An arginine, charged at its tip and oily along its stem, sits among the aromatic and aliphatic side chains of a largely helical site. The site belongs to a pentatricopeptide repeat-containing protein from malvids, and the target shown may be just one domain of it.

Target sequence: MNISGCSVGLGVYVPILKAYGKEHRTAEATQLVMDISNSGLQLDSGSYDTLIEASMSCQDFQSAFTLFRDMRDTRVRDLKGSYLTIMTGLMENHRPELMAAYLDEVVEDPRVEVGTHDWNSIIHAFCKAGRLEDARRTFRRMVFLQFEPNGQTYLSLINGYVAAEKYFGGFS

Starting binder, a 71-residue minibinder: MSRRARRRRRSSSTKRELIEEFEELLEILFRLLEQKKKSRKNGGKNVKKLSRKIKKIRRKLFKAAPEILSQ

That arginine is the target's R136, and the binder meets the site with its second and third helices. Every structure and outcome here comes from computer prediction, with nothing measured. Each candidate carries one or more binder mutations and is compared with the reference, the best design up to that point.

## L33I

The binder's L33, in helix 2, rests against the target's E165. Can its isomer isoleucine take over? The candidate scores far below the reference. I33 still touches E165, so the contacts do not explain the drop. Branching next to the backbone may fit poorly in this particular design.

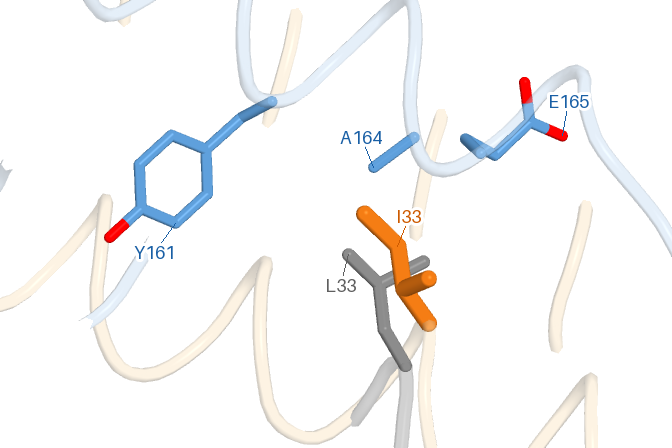
L33I near the target's Y161, A164 and E165, with the old side chain gray, the new one orange and target residues blue. Each close-up shows one of several predicted models, with close polar atoms joined by dashes; the description keeps to bonds found in a majority of the models.

## R4M

R4 lies in the binder's first helix and makes no lasting contact with the target. Does trading its charge for methionine matter? The two designs rank about level. M4 finds no steady partner either, which probably accounts for the indifference.

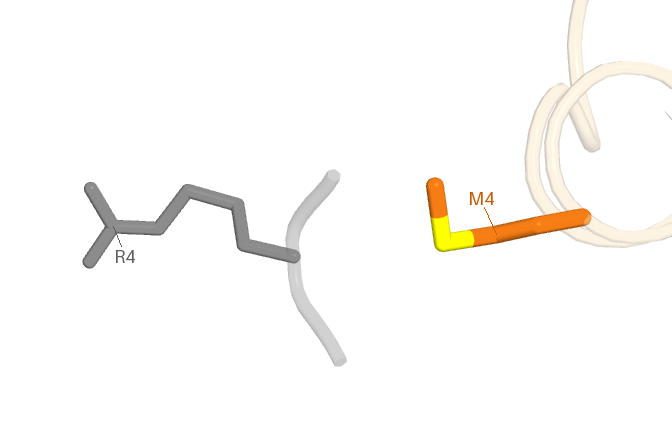
R4M, with the old binder laid onto the new pose and no target residue near enough to draw.

## E23D

The binder's E23, in helix 2, lies against the target's R136 and F139 and forms a salt bridge with R136. What happens when this acid is shortened by one carbon? The candidate ranks higher and becomes the reference. D23 leaves F139 but pairs with both R136 and R140, and makes a backbone hydrogen bond to R136. The binder's E27 also gains a salt bridge to R136. Fuller pairing with the target's arginines is the likely benefit.

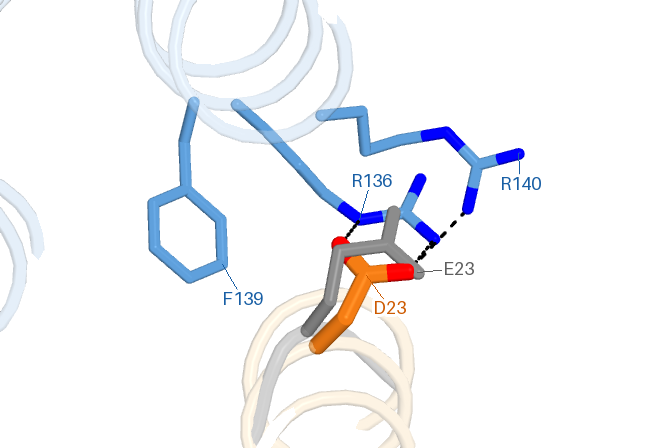
E23D with the target's R136, F139 and R140.

## L69P

Near the end of binder helix 3, L69 covers the target's N150, G151 and Y154. How does proline fare here? It scores far below the reference, and the model cannot place the binder with confidence. Proline has little reach and no backbone NH for a helical hydrogen bond, so it may both uncover the patch and distort the helix end.

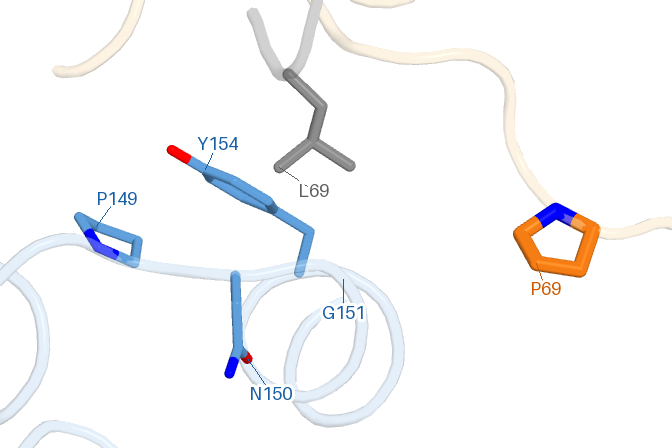
L69P laid onto the earlier design's pose, by the target's P149, N150, G151 and Y154.

## E27I, L33M and L69I

In the reference, the binder's E27 pairs with the target's R136, L33 touches A164 and E165, and L69 covers N150, G151 and Y154. What comes of new hydrophobic side chains at all three positions? The candidate scores above the reference, and all three mutations carry forward.

I27 lies against R136 without a salt bridge, M33 touches E165, and I69 keeps G151 and Y154. The binder's E20 gains a salt bridge to the target's R140, while D23 trades its backbone hydrogen bond for packing against R136. Isoleucine may suit the arginine's oily stem, but no single mutation can take the credit.

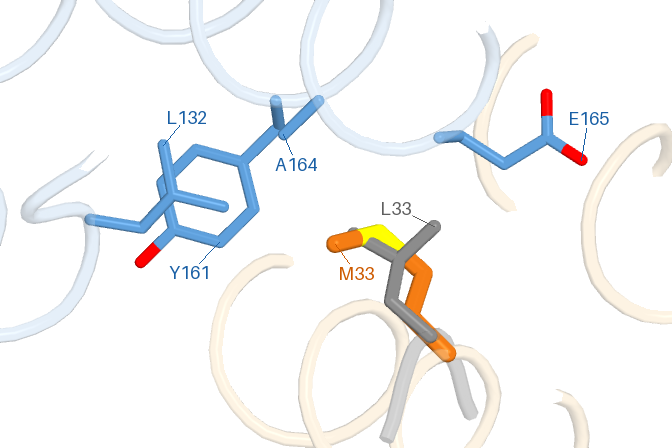
L33M with the target's L132, Y161, A164 and E165.

## K37A

K37, in binder helix 2, has no regular partner on the target. Does trimming it to alanine change anything? The ranking hardly moves, and the reference stays. A37 grazes the target's F168, which the binder's F30 and M33 now touch too, and F30 also reaches Y161. Extra contacts do not always make a better design.

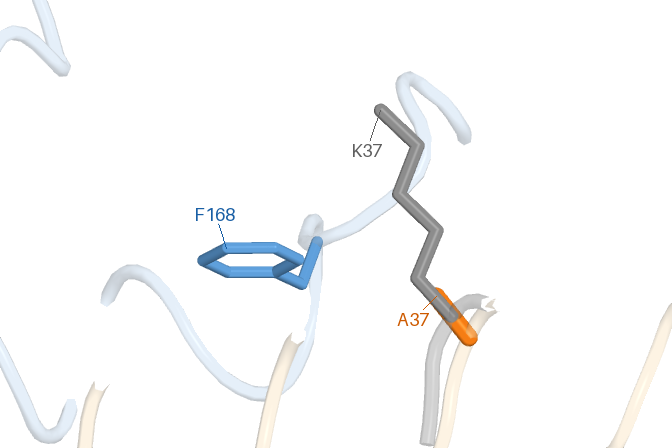
K37A beside the target's F168.

## L26N, K36D and K37R

Along binder helix 2, L26 nestles among the target's R136, L157 and Y161, K36 pairs with E165, and K37 is free. How do asparagine, aspartate and arginine do in their places? Together they rank far lower, with no reliable binding pose. N26 would put a polar amide in a largely oily hollow, and D36 would face E165 with a like charge. Either could be costly, but their effects cannot be separated from each other or from R37.

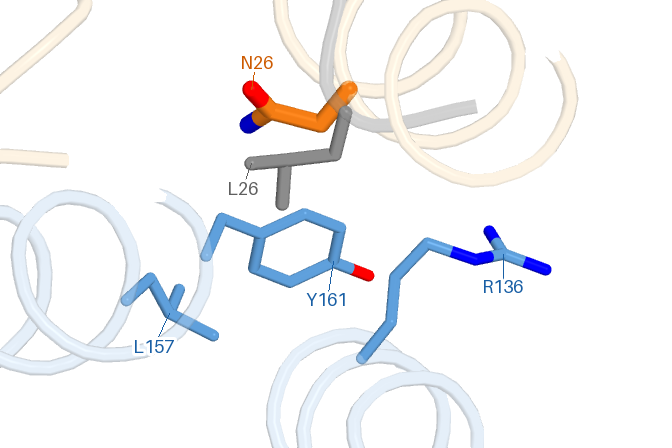
L26N laid onto the earlier design's pose, among the target's R136, L157 and Y161.

## D23S

The binder's D23 forms salt bridges with the target's R136 and R140. Is serine, also small and polar, enough? The candidate falls far below the reference, and its placement on the target becomes uncertain. Since both acids tried here pair with arginine, the missing negative charge is the probable cause.

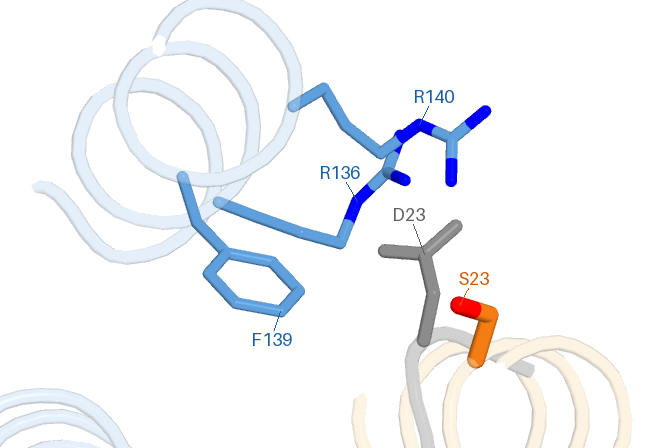
D23S laid onto the earlier design's pose, near the target's R136, F139 and R140.

## R58L

R58, in binder helix 3, touches the target's V162, and its original salt bridge to E165 is absent in the reference. What does leucine do here? It ranks higher, and R58L joins the reference. L58 keeps the V162 contact and the binder's F62 now shares it, although D23 no longer lies against R136. Removing a long, unpaired positive side chain may let the helix settle against the valine.

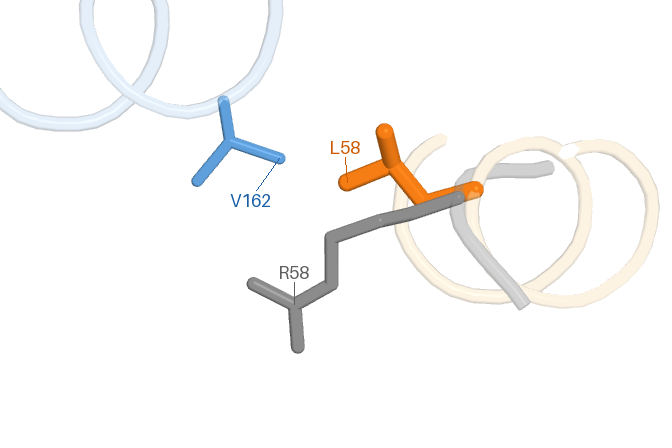
R58L beside the target's V162.

## E20R, L61V and F62Y

The binder's E20 pairs with the target's R140, while in helix 3, L61 touches I158 and F62 touches I158 and V162. What follows from a charge reversal, a shorter side chain and an added hydroxyl? The combination scores below the reference. R20 has no steady partner, V61 and Y62 keep I158, and both positions 58 and 62 lose V162. The broken salt bridge and thinner packing are both plausible causes.

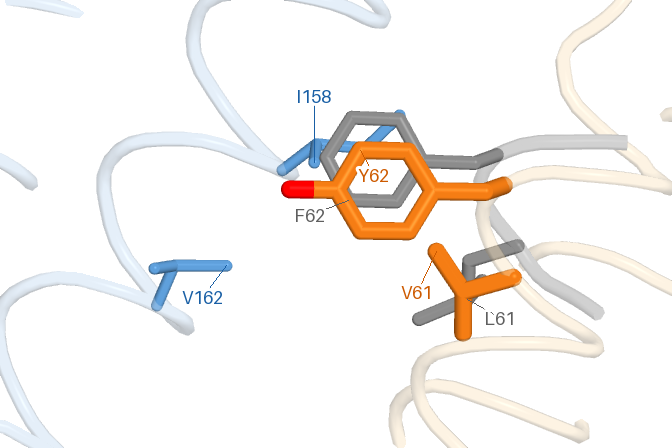
F62Y and L61V with the target's I158 and V162.

## R4S, M33I and I69L

The binder's R4 is free, M33 touches the target's A164 and E165, and I69 touches G151 and Y154. How does the design respond to serine, isoleucine and leucine, respectively? It scores about even with the reference, which is kept. S4 stays free, I33 only brushes L132, Y161, A164 and E165, and L69 regains N150. The binder's R40 loses a hydrogen bond to the backbone of the target's G169. Isoleucine at 33 was very costly in the starting design, so its effect seems to depend on the surrounding sequence.

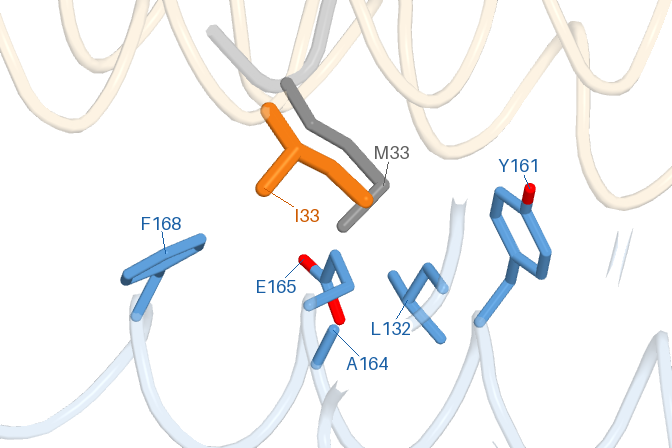
M33I among the target's L132, Y161, A164, E165 and F168.

## I69V

The binder's I69 lies over the target's G151 and Y154. Does one carbon fewer make a difference? Valine ranks about the same, leaving the reference in place. V69 lets go of G151 but holds Y154, suggesting that the tyrosine is the more important partner.

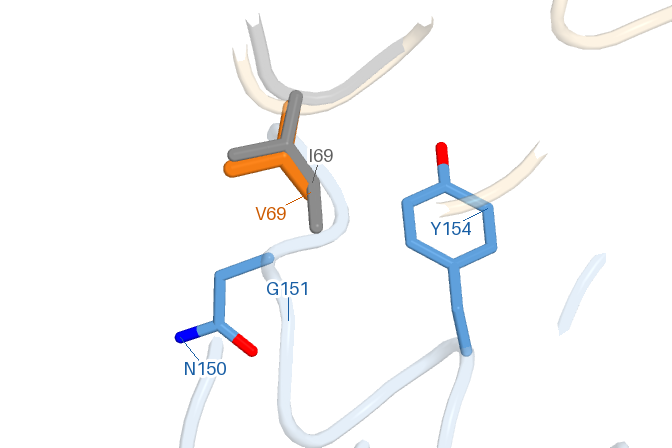
I69V near the target's N150, G151 and Y154.

## I27W, F30Y and M33N

On binder helix 2, I27 meets the target's R136, F30 meets L132 and E133, and M33 meets A164 and E165. Do tryptophan, tyrosine and asparagine suit this stretch? The candidate ranks lower. W27 spans E133 and R136, and the binder's L58 gains Y161. However, Y30 loses L132, and N33 leaves its former partners and only skims Y161 and F168. Weaker hydrophobic packing at 30 and 33 may outweigh the gains, though no mutation is isolated.

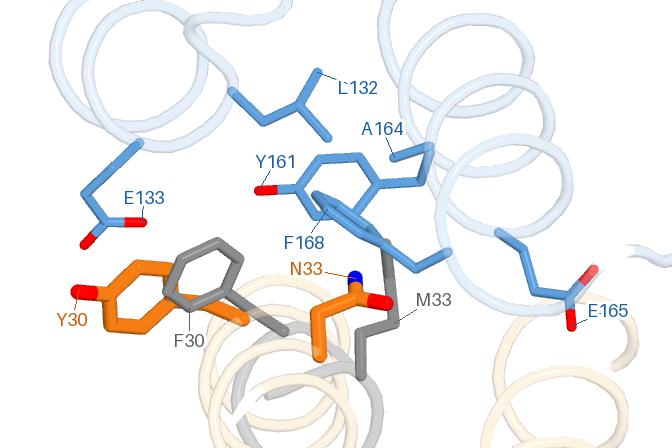
M33N and F30Y with the target's L132, E133, Y161, A164, E165 and F168.

## L58E

The binder's L58 leans on the target's V162, not far from E165. How does an acid fare here? It scores roughly level with the reference, which stands. E58 still touches V162 despite the like charge of E165 nearby, and the binder's R40 loses its hydrogen bond to G169. The earlier gain at 58 may thus owe more to removing arginine than to adding a hydrophobic residue.

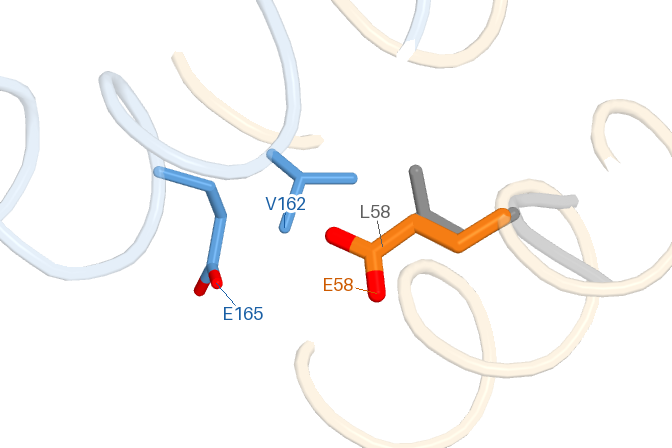
L58E with the target's V162 and E165.

## L61F

L61, in binder helix 3, touches the target's I158. Is there room for phenylalanine? The candidate ranks far lower. F61 keeps I158 and the binder's I19 picks up the target's P149, but A65 and I69 both come off Y154, and R40 loses its bond to G169. The larger ring probably levers the end of helix 3 away from the target.

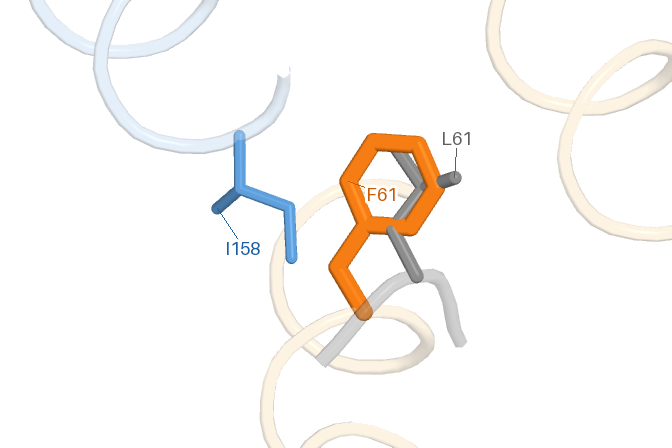
L61F beside the target's I158.

## L29S

The binder's L29, in helix 2, lies against the target's Y161. Can serine stand in? It scores far below the reference, and no dependable pose emerges. A small hydroxyl side chain cannot cover an aromatic ring as leucine does, and serine also favors helices less, so both packing and fold may suffer.

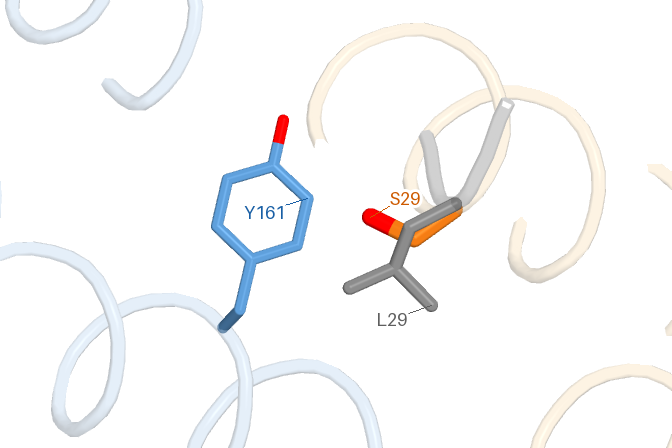
L29S beside the target's Y161.

## F62Y

The binder's F62 touches the target's I158 and V162. What does tyrosine do here on its own? The ranking is essentially unchanged, as is the reference. Y62 keeps I158 and gives up V162. This points to E20R, L61V or the combination as the source of the earlier three-mutation decline.

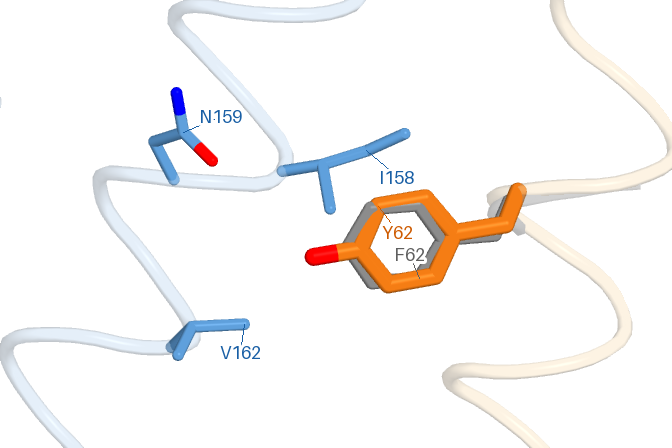
F62Y near the target's I158, N159 and V162.

## D23E

The binder's D23 bridges the target's R136 and R140. What happens if the original glutamate returns? The candidate scores on a par with the reference and is not adopted. E23 pairs with both arginines and touches F139, while the binder's E20 loses its salt bridge to R140. In this setting, charge appears to matter more than length, perhaps because either acid now reaches both arginines.

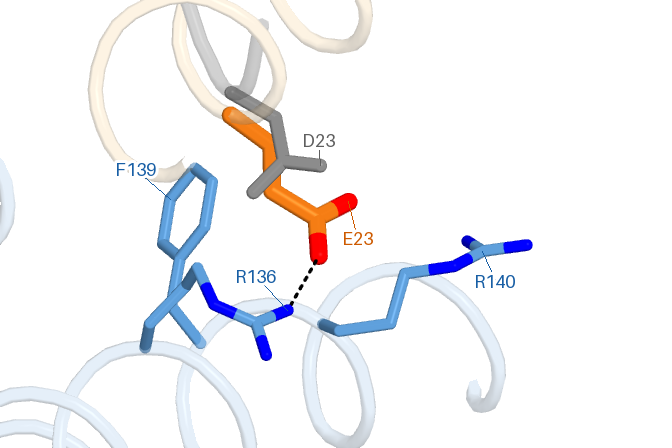
D23E with the target's R136, F139 and R140.

## What the target wants

The best design carries E23D, E27I, L33M, R58L and L69I. It ranks far higher than the start, and its predicted interface is confident.

Final binder: MSRRARRRRRSSSTKRELIEEFDELLIILFRLMEQKKKSRKNGGKNVKKLSRKIKKILRKLFKAAPEIISQ

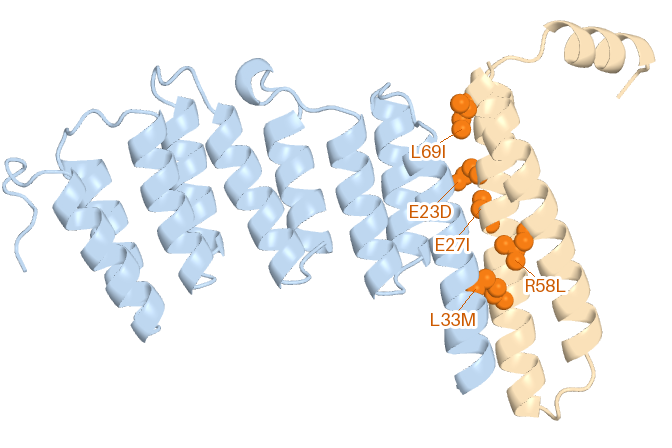
The final complex, with the target pale blue, the binder pale orange and side chains that differ from the start as orange spheres.

The predictions favor an acid at binder position 23, facing the target's R136 and R140. Aspartate and glutamate both serve in the final setting. The binder's E20, K15 and K36 add modelled salt bridges to R140, E148 and E165, respectively, though none was tested alone.

Beside these charges, the predictions favor broad hydrophobic cover. On binder helix 2, L29 and L26 meet the target's Y161, with the clearest evidence for L29. I19 and F22 cover F139, I27 lies along R136, F30 reaches L132, and M33 meets A164 and E165. On helix 3, the target's I158 is suited by leucine at 61 and either phenylalanine or tyrosine at 62, while Y154 accepts leucine, isoleucine or valine at 69. Position 58, against V162, does better with leucine than arginine and tolerates glutamate. Positions 4 and 37 appear permissive.

The predictions argue against losing the charge at 23, a small polar residue at 29, a bulky ring at 61 and proline at 69. Isoleucine at 33 is risky, depending on context. Polar replacements at 26, 30 and 33 and charge reversals at 20 and 36 also call for caution, although they were seen only in combinations.